Designing a nanobody against a Bacillaceae DUF3870 protein

The starting design is a nanobody that lays CDR3 across strands of its target, a DUF3870 domain-containing protein from Bacillaceae, while CDR2 and the framework meet neighbouring loops. All structures and binding changes here are computed, not measured.

Target: MGQPTLLITAYAKAPQNTSMYENYKYAGMVLEIHKESHIIINAEFTFLTTLAQDFFKRMIVGFDFSKDIDSLIENIKTDFLAPSQQSVIVALKIAHQRYKDSLEERNKNSRG

Starting nanobody: QVQLQESGGGLVQPGGSLRLSCAASGDNFDNLVVGWYRQAPGHQRELVAVKSSGPNTWYTESVKGRFTISRDNARKMVYLQMNSLKPEDTAVYYCNAIDVSGGVGSPRREQYWGQGTQVTVSS

Here is the predicted structure of the unmutated complex.
Amino acid sequence: MGQPTLLITAYAKAPQNTSMYENYKYAGMVLEIHKESHIIINAEFTFLTTLAQDFFKRMIVGFDFSKDIDSLIENIKTDFLAPSQQSVIVALKIAHQRYKDSLEERNKNSRG
Amino acid sequence: QVQLQESGGGLVQPGGSLRLSCAASGDNFDNLVVGWYRQAPGHQRELVAVKSSGPNTWYTESVKGRFTISRDNARKMVYLQMNSLKPEDTAVYYCNAIDVSGGVGSPRREQYWGQGTQVTVSS
């Protein structure tokens, strides 16, 4: 019986002159994804406050990560008004590509 | 420990509706990712719907627009509203839960299953 979830991690450099850059240097993202449905079931981020971490977690949890993420990116642009916004978007795009690549590899193995 | 018990299955005509219920026992309901699977005779069990703690849901393609998963945290209940039922929906439906308490990267996630409830769609 295999694990029902997997982890995807991604980092992007924080913009200079932000509190994230001064404390972390990077926008970090760890996602736990349900393998069968592709939904994000848990997430952690390198934010300075638990309020910001909880807000972003609520925004992203439940999203189908196998689909186009443009709507999620638009939600971030609209509702997450912070100097780290662009770095978070970059990290999210990296995580998404890594997940899509993992799905492609899984499909090749199931056909082979 | 979480225990799950399904109810609400039955016989229904094509085009009809049923609402499945899943009662969860235990203290950890808010930290469950909940879902419904189904298994028809001679077929593999397939995932039908998932509801996480967040606002979004997931549905397999064949039930989109017809089935709705929901949860009631106060009553520790999971529901599957099934509308516009087709003979192809005939199966035993199982409630499923994955415990996601703890942080990302926590050790092995516990997974729980109900005993199943039969849904039969026929004329």

Numbering is sequential along each chain, with no antibody scheme. In CDR3, Val104 rests on target Val30, Asn42, Ala43 and Glu44, the Gly102 backbone hydrogen-bonds to target Asn42, and Arg109 forms a salt bridge with target Glu32. In CDR2, Val50 and Trp58 cover target Ser37 and Ile39. Each design mutates the template, the best nanobody so far.

Problem: With Thr57 to Ala and Val104 to Ile, would you expect stronger or weaker binding?

Solution: Neither; the prediction is comparable, and the template stays. Ile104 covers the same target residues as valine, so its extra carbon seems to add little. Ala57 gives up a faint CDR2 contact with target Gly62, and Val100 leaves target Ile41.

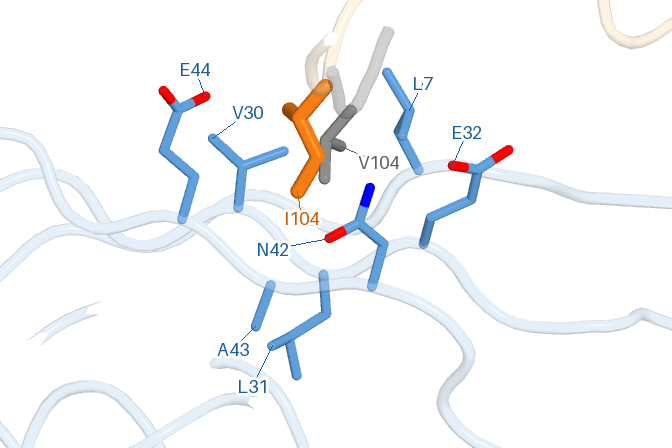
Val104 to Ile near target Val30 and Glu44, with the old side chain gray, the new orange and target residues blue. Each close-up shows one of several predicted models, with close polar atoms joined by dashes; a bond that most other predictions lack is treated as absent in the text.

Problem: Are Val100 to Met and Val104 to Arg likely to strengthen binding?

Solution: No, they probably weaken it. The model cannot place this design reliably. Both valines lay against target strands, Val100 on Ile41, and longer, flexible replacements may fit poorly there.

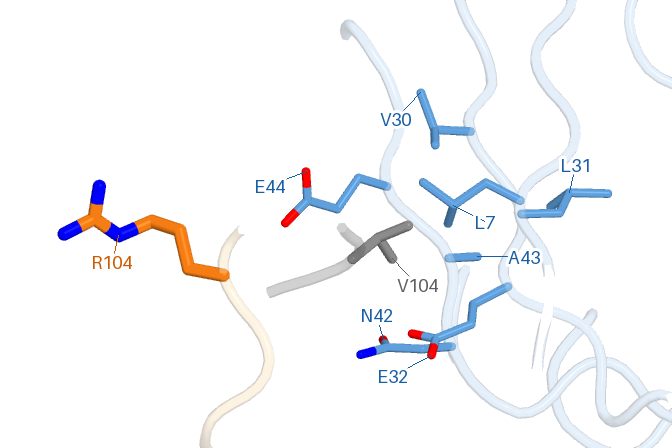
Val104 to Arg, overlaid on the template's pose, near target Val30, Glu32 and Glu44.

Problem: Do Ser52 to Tyr, Gly54 to Pro and Val104 to Leu sacrifice predicted binding strength?

Solution: Yes, and the pose becomes uncertain. Ser52 and Gly54 only grazed the target loop around Val61. A large ring or a stiffer backbone might disturb CDR2, but Leu104 could equally be responsible.

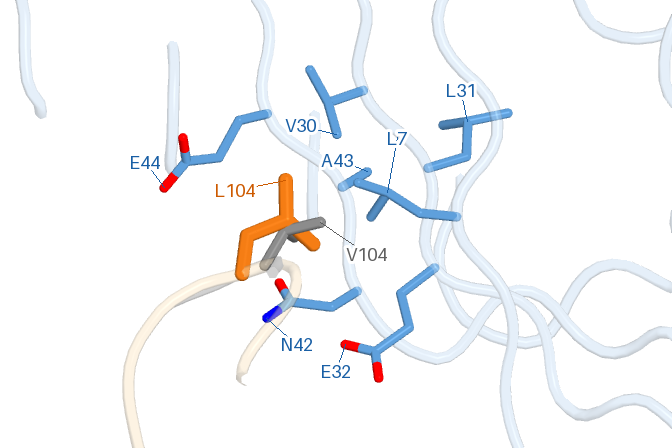
Val104 to Leu near target Val30, Ala43 and Glu44.

Problem: Assess whether Pro55 to Leu and Gly102 to Asp damage binding.

Solution: They do; predicted binding suffers, with no dependable pose. Pro55 brushed target Arg58 and Val61, while Gly102 bonded to target Asn42. Proline and glycine both shape loops, so replacing them may alter how these loops sit.

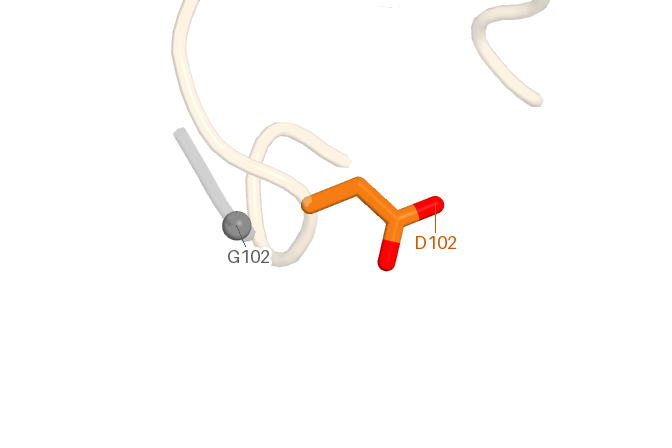
Gly102 to Asp, with no target residue close enough to draw.

Problem: If Pro55 to Glu, Asn56 to Ser and Val100 to Asn went in, would the complex be more or less stable?

Solution: Less stable, by prediction. No clear arrangement emerges. Asn56 lay on target Gly62 and Val100 on target Ile41; shortening one and making the other polar may cost packing.

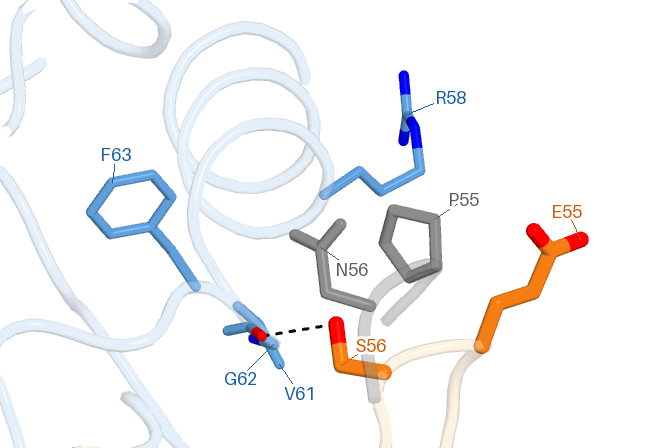
Asn56 to Ser and Pro55 to Glu near target Arg58, Val61, Gly62 and Phe63.

Problem: Would Ser53 to Thr, Pro55 to Leu and Val104 to Leu hurt how this binder sticks?

Solution: Yes, they are predicted to hurt, leaving its placement unresolved. Ser53 only skimmed target Val61. Both leucines appeared in earlier losing designs, but neither is tested alone.

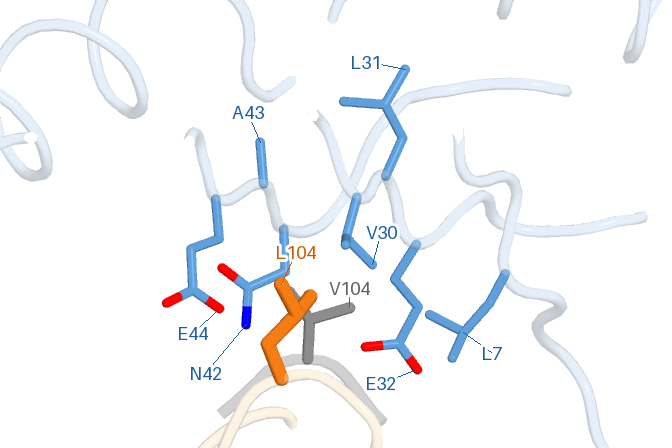
Val104 to Leu beside target Val30, Asn42 and Glu44.

Problem: With Ser52 to Gly and Ile98 to Leu, would you expect a stronger or weaker binder?

Solution: Weaker, the model predicts, and it settles on no pose. Ile98 in CDR3 rested on target Pro4. Leucine is equally greasy but branches differently, which may matter, though the loss of Ser52's side chain clouds that reading.

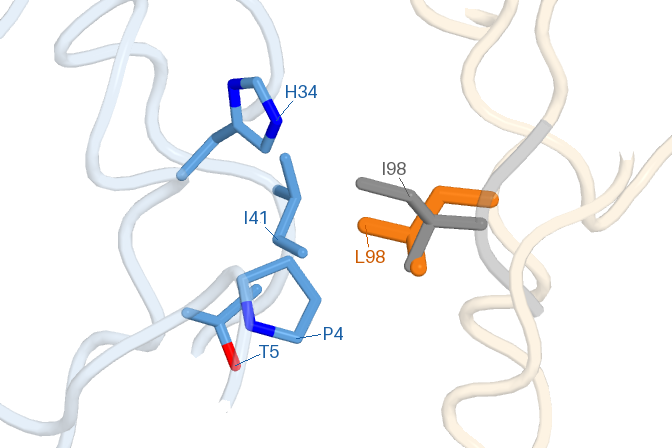
Ile98 to Leu near target Pro4, Thr5, His34 and Ile41.

Problem: Is Val104 to Phe likely to strengthen binding?

Solution: No, it probably weakens it, and the pose is unreliable. This lone mutation suggests that the patch around target Val30 and Ala43 suits valine better than a broad aromatic ring.

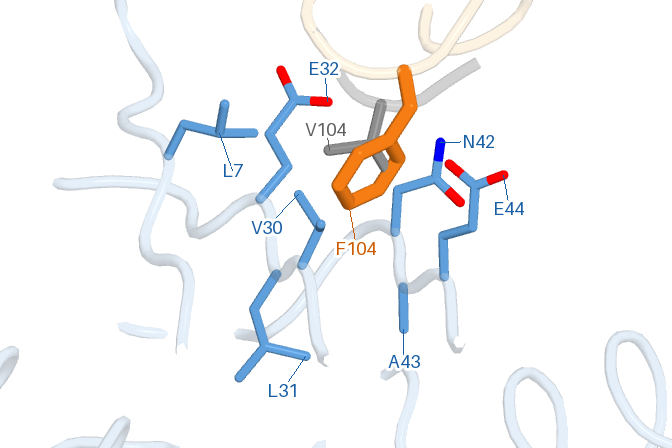
Val104 to Phe near target Val30, Ala43 and Glu44.

Problem: Do Gly54 to Tyr, Ile98 to Ser and Val104 to Pro sacrifice predicted strength?

Solution: Yes, and no trustworthy pose remains. Serine removes the nonpolar bulk that met target Pro4, tyrosine enlarges CDR2 near target Val61, and proline constrains CDR3. Their effects cannot be separated.

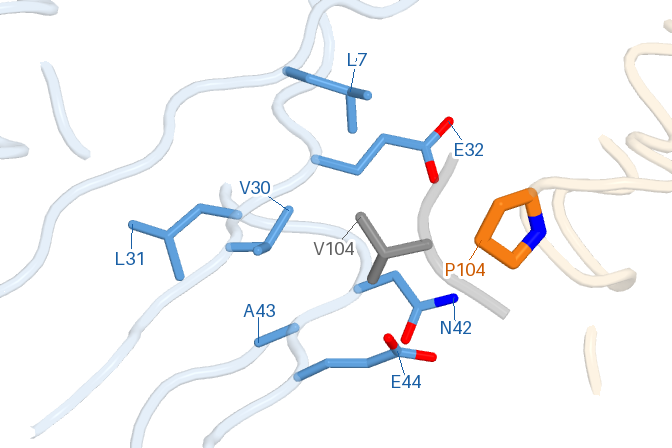
Val104 to Pro, overlaid on the template's pose, near target Val30 and Glu44.

Problem: Assess whether Ser52 to Gly and Ser53 to Leu damage binding.

Solution: They don't; predicted binding improves greatly, and this becomes the template. Where Ser53 skimmed target Val61, Leu53 lies against Lys57, Arg58 and Val61, plausibly using the nonpolar stems of the two charged helix residues. Gly52 makes little contact but may allow room.

The pose also shifts. Binder Val33 and Tyr37 leave target Ile41 and Glu36, respectively, and join binder Val50 around target Met1.

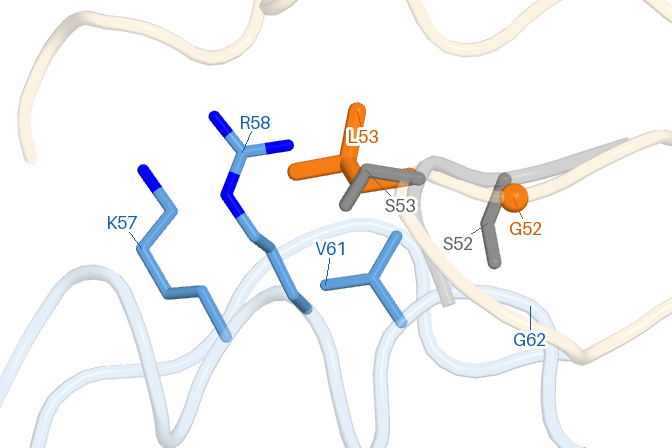
Ser53 to Leu and Ser52 to Gly, with the old binder overlaid on the new pose, near target Lys57, Arg58, Val61 and Gly62.

Problem: If Gly35 to Phe and Gly105 to Met went in, would the complex be more or less stable?

Solution: Less stable, the model suggests. Phe35 in CDR1 and Met105 in CDR3 merely brush target Ile41 and Glu44, while Val33, Tyr37 and Val50 lose target Met1. The ring may crowd the space beside Gly35 that this methionine occupied.

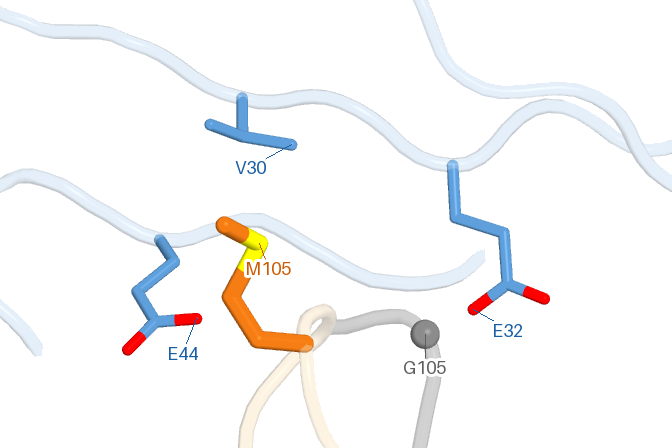
Gly105 to Met near target Val30, Glu32 and Glu44.

Problem: Would Val100 to Ile and Val104 to Thr hurt how this binder sticks?

Solution: Yes, they are predicted to hurt. Ile100 keeps valine's contacts and adds target Val61, but Thr104 loses target Glu32, Asn42 and Ala43, and Ile98 leaves target Gly2. Threonine's hydroxyl may suit this patch less than valine's methyl.

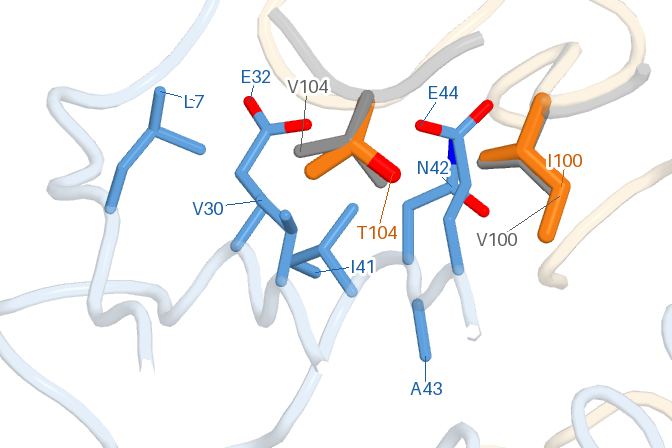
Val104 to Thr and Val100 to Ile near target Val30, Ile41, Asn42 and Glu44.

Problem: With Asp30 to Arg, would you expect a stronger or weaker binder?

Solution: Stronger, by prediction, and it becomes the template. Asp30 in CDR1 had no steady partner, whereas arginine forms a salt bridge with Asp54 on the target helix. That attraction apparently outweighs the like charge of nearby target Arg58.

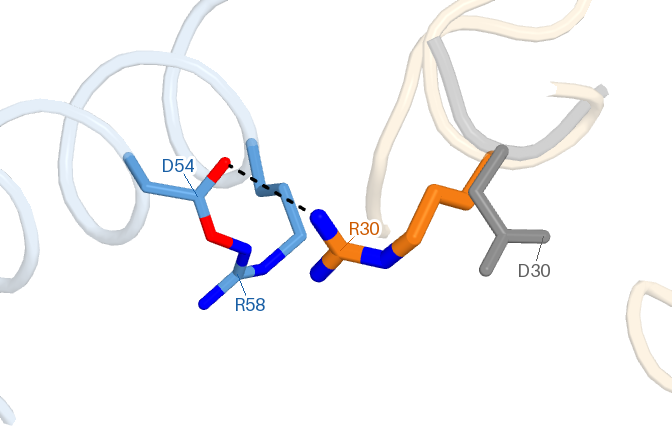
Asp30 to Arg near target Asp54 and Arg58.

Problem: Are Asn31 to His and Gly102 to Thr likely to strengthen binding?

Solution: No, they are predicted to weaken it greatly. His31 adds a faint contact with target Asp54, and Thr102 keeps the backbone bond to target Asn42. The contacts do not explain the drop, though CDR3 may need glycine's flexibility.

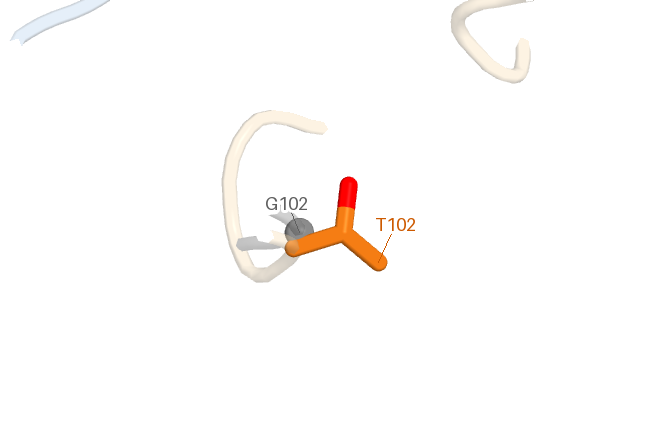
Gly102 to Thr, with no target residue close enough to draw.

Problem: Does Thr57 to Asn sacrifice predicted binding strength?

Solution: Yes, a great deal. Only a light touch on target Gly62 disappears. Alanine lost that too without evident cost in the starting design, so the contacts leave this unexplained.

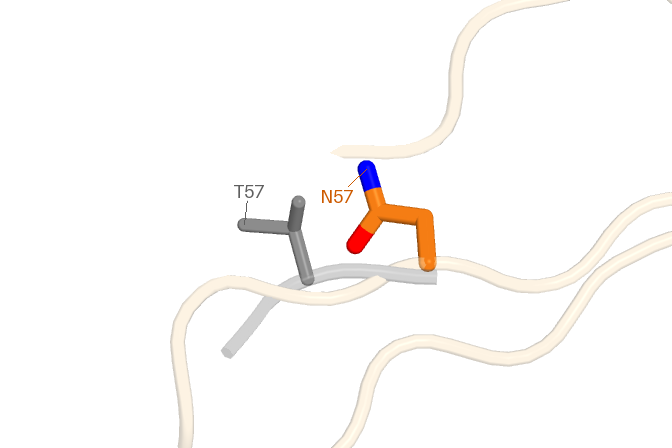
Thr57 to Asn, with no target residue close enough to draw.

Problem: Assess whether Arg30 to Lys and Thr57 to Val damage binding.

Solution: They do; predicted binding suffers. Lys30 loses the salt bridge to target Asp54, suggesting that arginine's reach and shape matter beyond its charge. Val57 still grazes target Gly62, but Tyr37, Val50 and Ile98 lose target Met1.

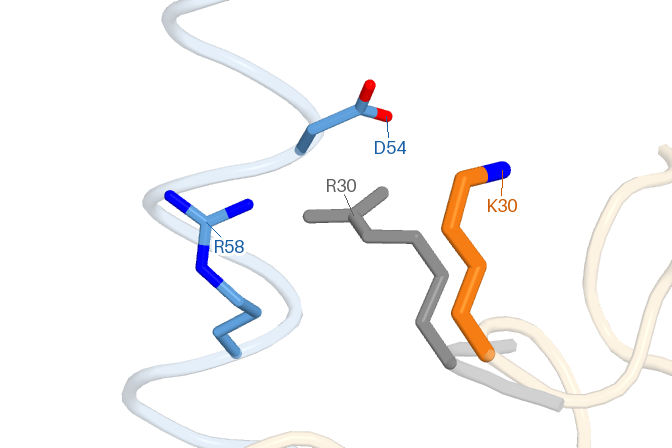
Arg30 to Lys near target Asp54 and Arg58.

Problem: If Asn31 to Asp, Val104 to Pro and Gln111 to Glu went in, would the complex be more or less stable?

Solution: More stable, the model predicts, and all are kept. Unlike the unpartnered Asn31, Asp31 forms a salt bridge with target Arg58, despite nearby target Asp54. Pro104 loses target Leu7 and Glu32 but holds the rest of its patch, and Glu111 still only brushes target Met1 and Gly2. Gly103 gains a backbone bond to target Asn42, and Arg109 bonds to target Gly2's backbone. No single mutation can be credited, and Pro104's earlier appearance in a losing design suggests context matters.

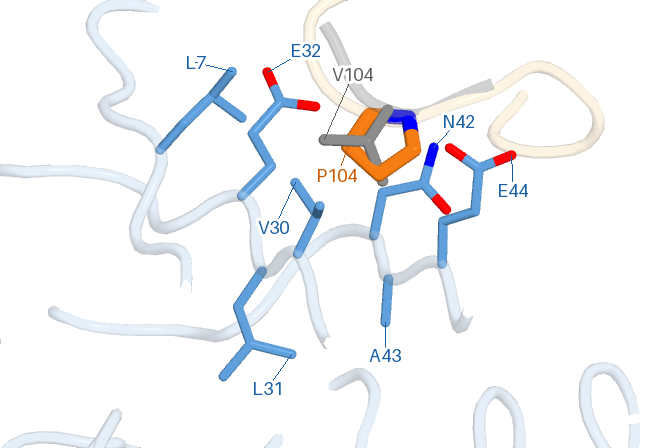
Val104 to Pro near target Val30, Asn42, Ala43 and Glu44.

This is the best design overall, with a confidently modelled interface and far better predicted binding than the start. It carries Arg30, Asp31, Gly52, Leu53, Pro104 and Glu111.

Final nanobody: QVQLQESGGGLVQPGGSLRLSCAASGDNFRDLVVGWYRQAPGHQRELVAVKGLGPNTWYTESVKGRFTISRDNARKMVYLQMNSLKPEDTAVYYCNAIDVSGGPGSPRREEYWGQGTQVTVSS

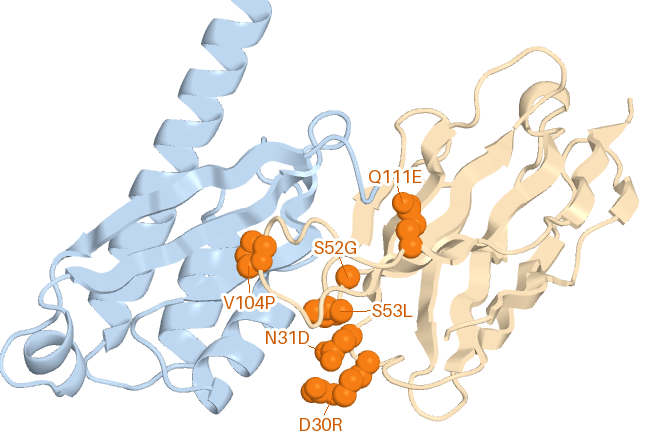
The final complex, with the target pale blue, the binder pale orange and the changed side chains as orange spheres.

Against this target, the predictions favor Leu53, paired with Gly52, lying on target Lys57, Arg58 and Val61, with Arg30 and Asp31 complementing target Asp54 and Arg58. They favor a compact nonpolar residue at binder position 104, and glycines at 102 and 103 bonding through their backbones to target Asn42. The best design also keeps Val33, Tyr37, Val50 and Ile98 around target Met1, Asn56 and Trp58 against the target loops, and Arg109 on target Glu32.

The predictions disfavor Phe104 and Asn57 in the nanobody. More tentatively, since these came with other mutations, they argue against long or polar side chains at 104, lysine at 30, and replacing Pro55 or the glycines at 35, 54, 102 and 105.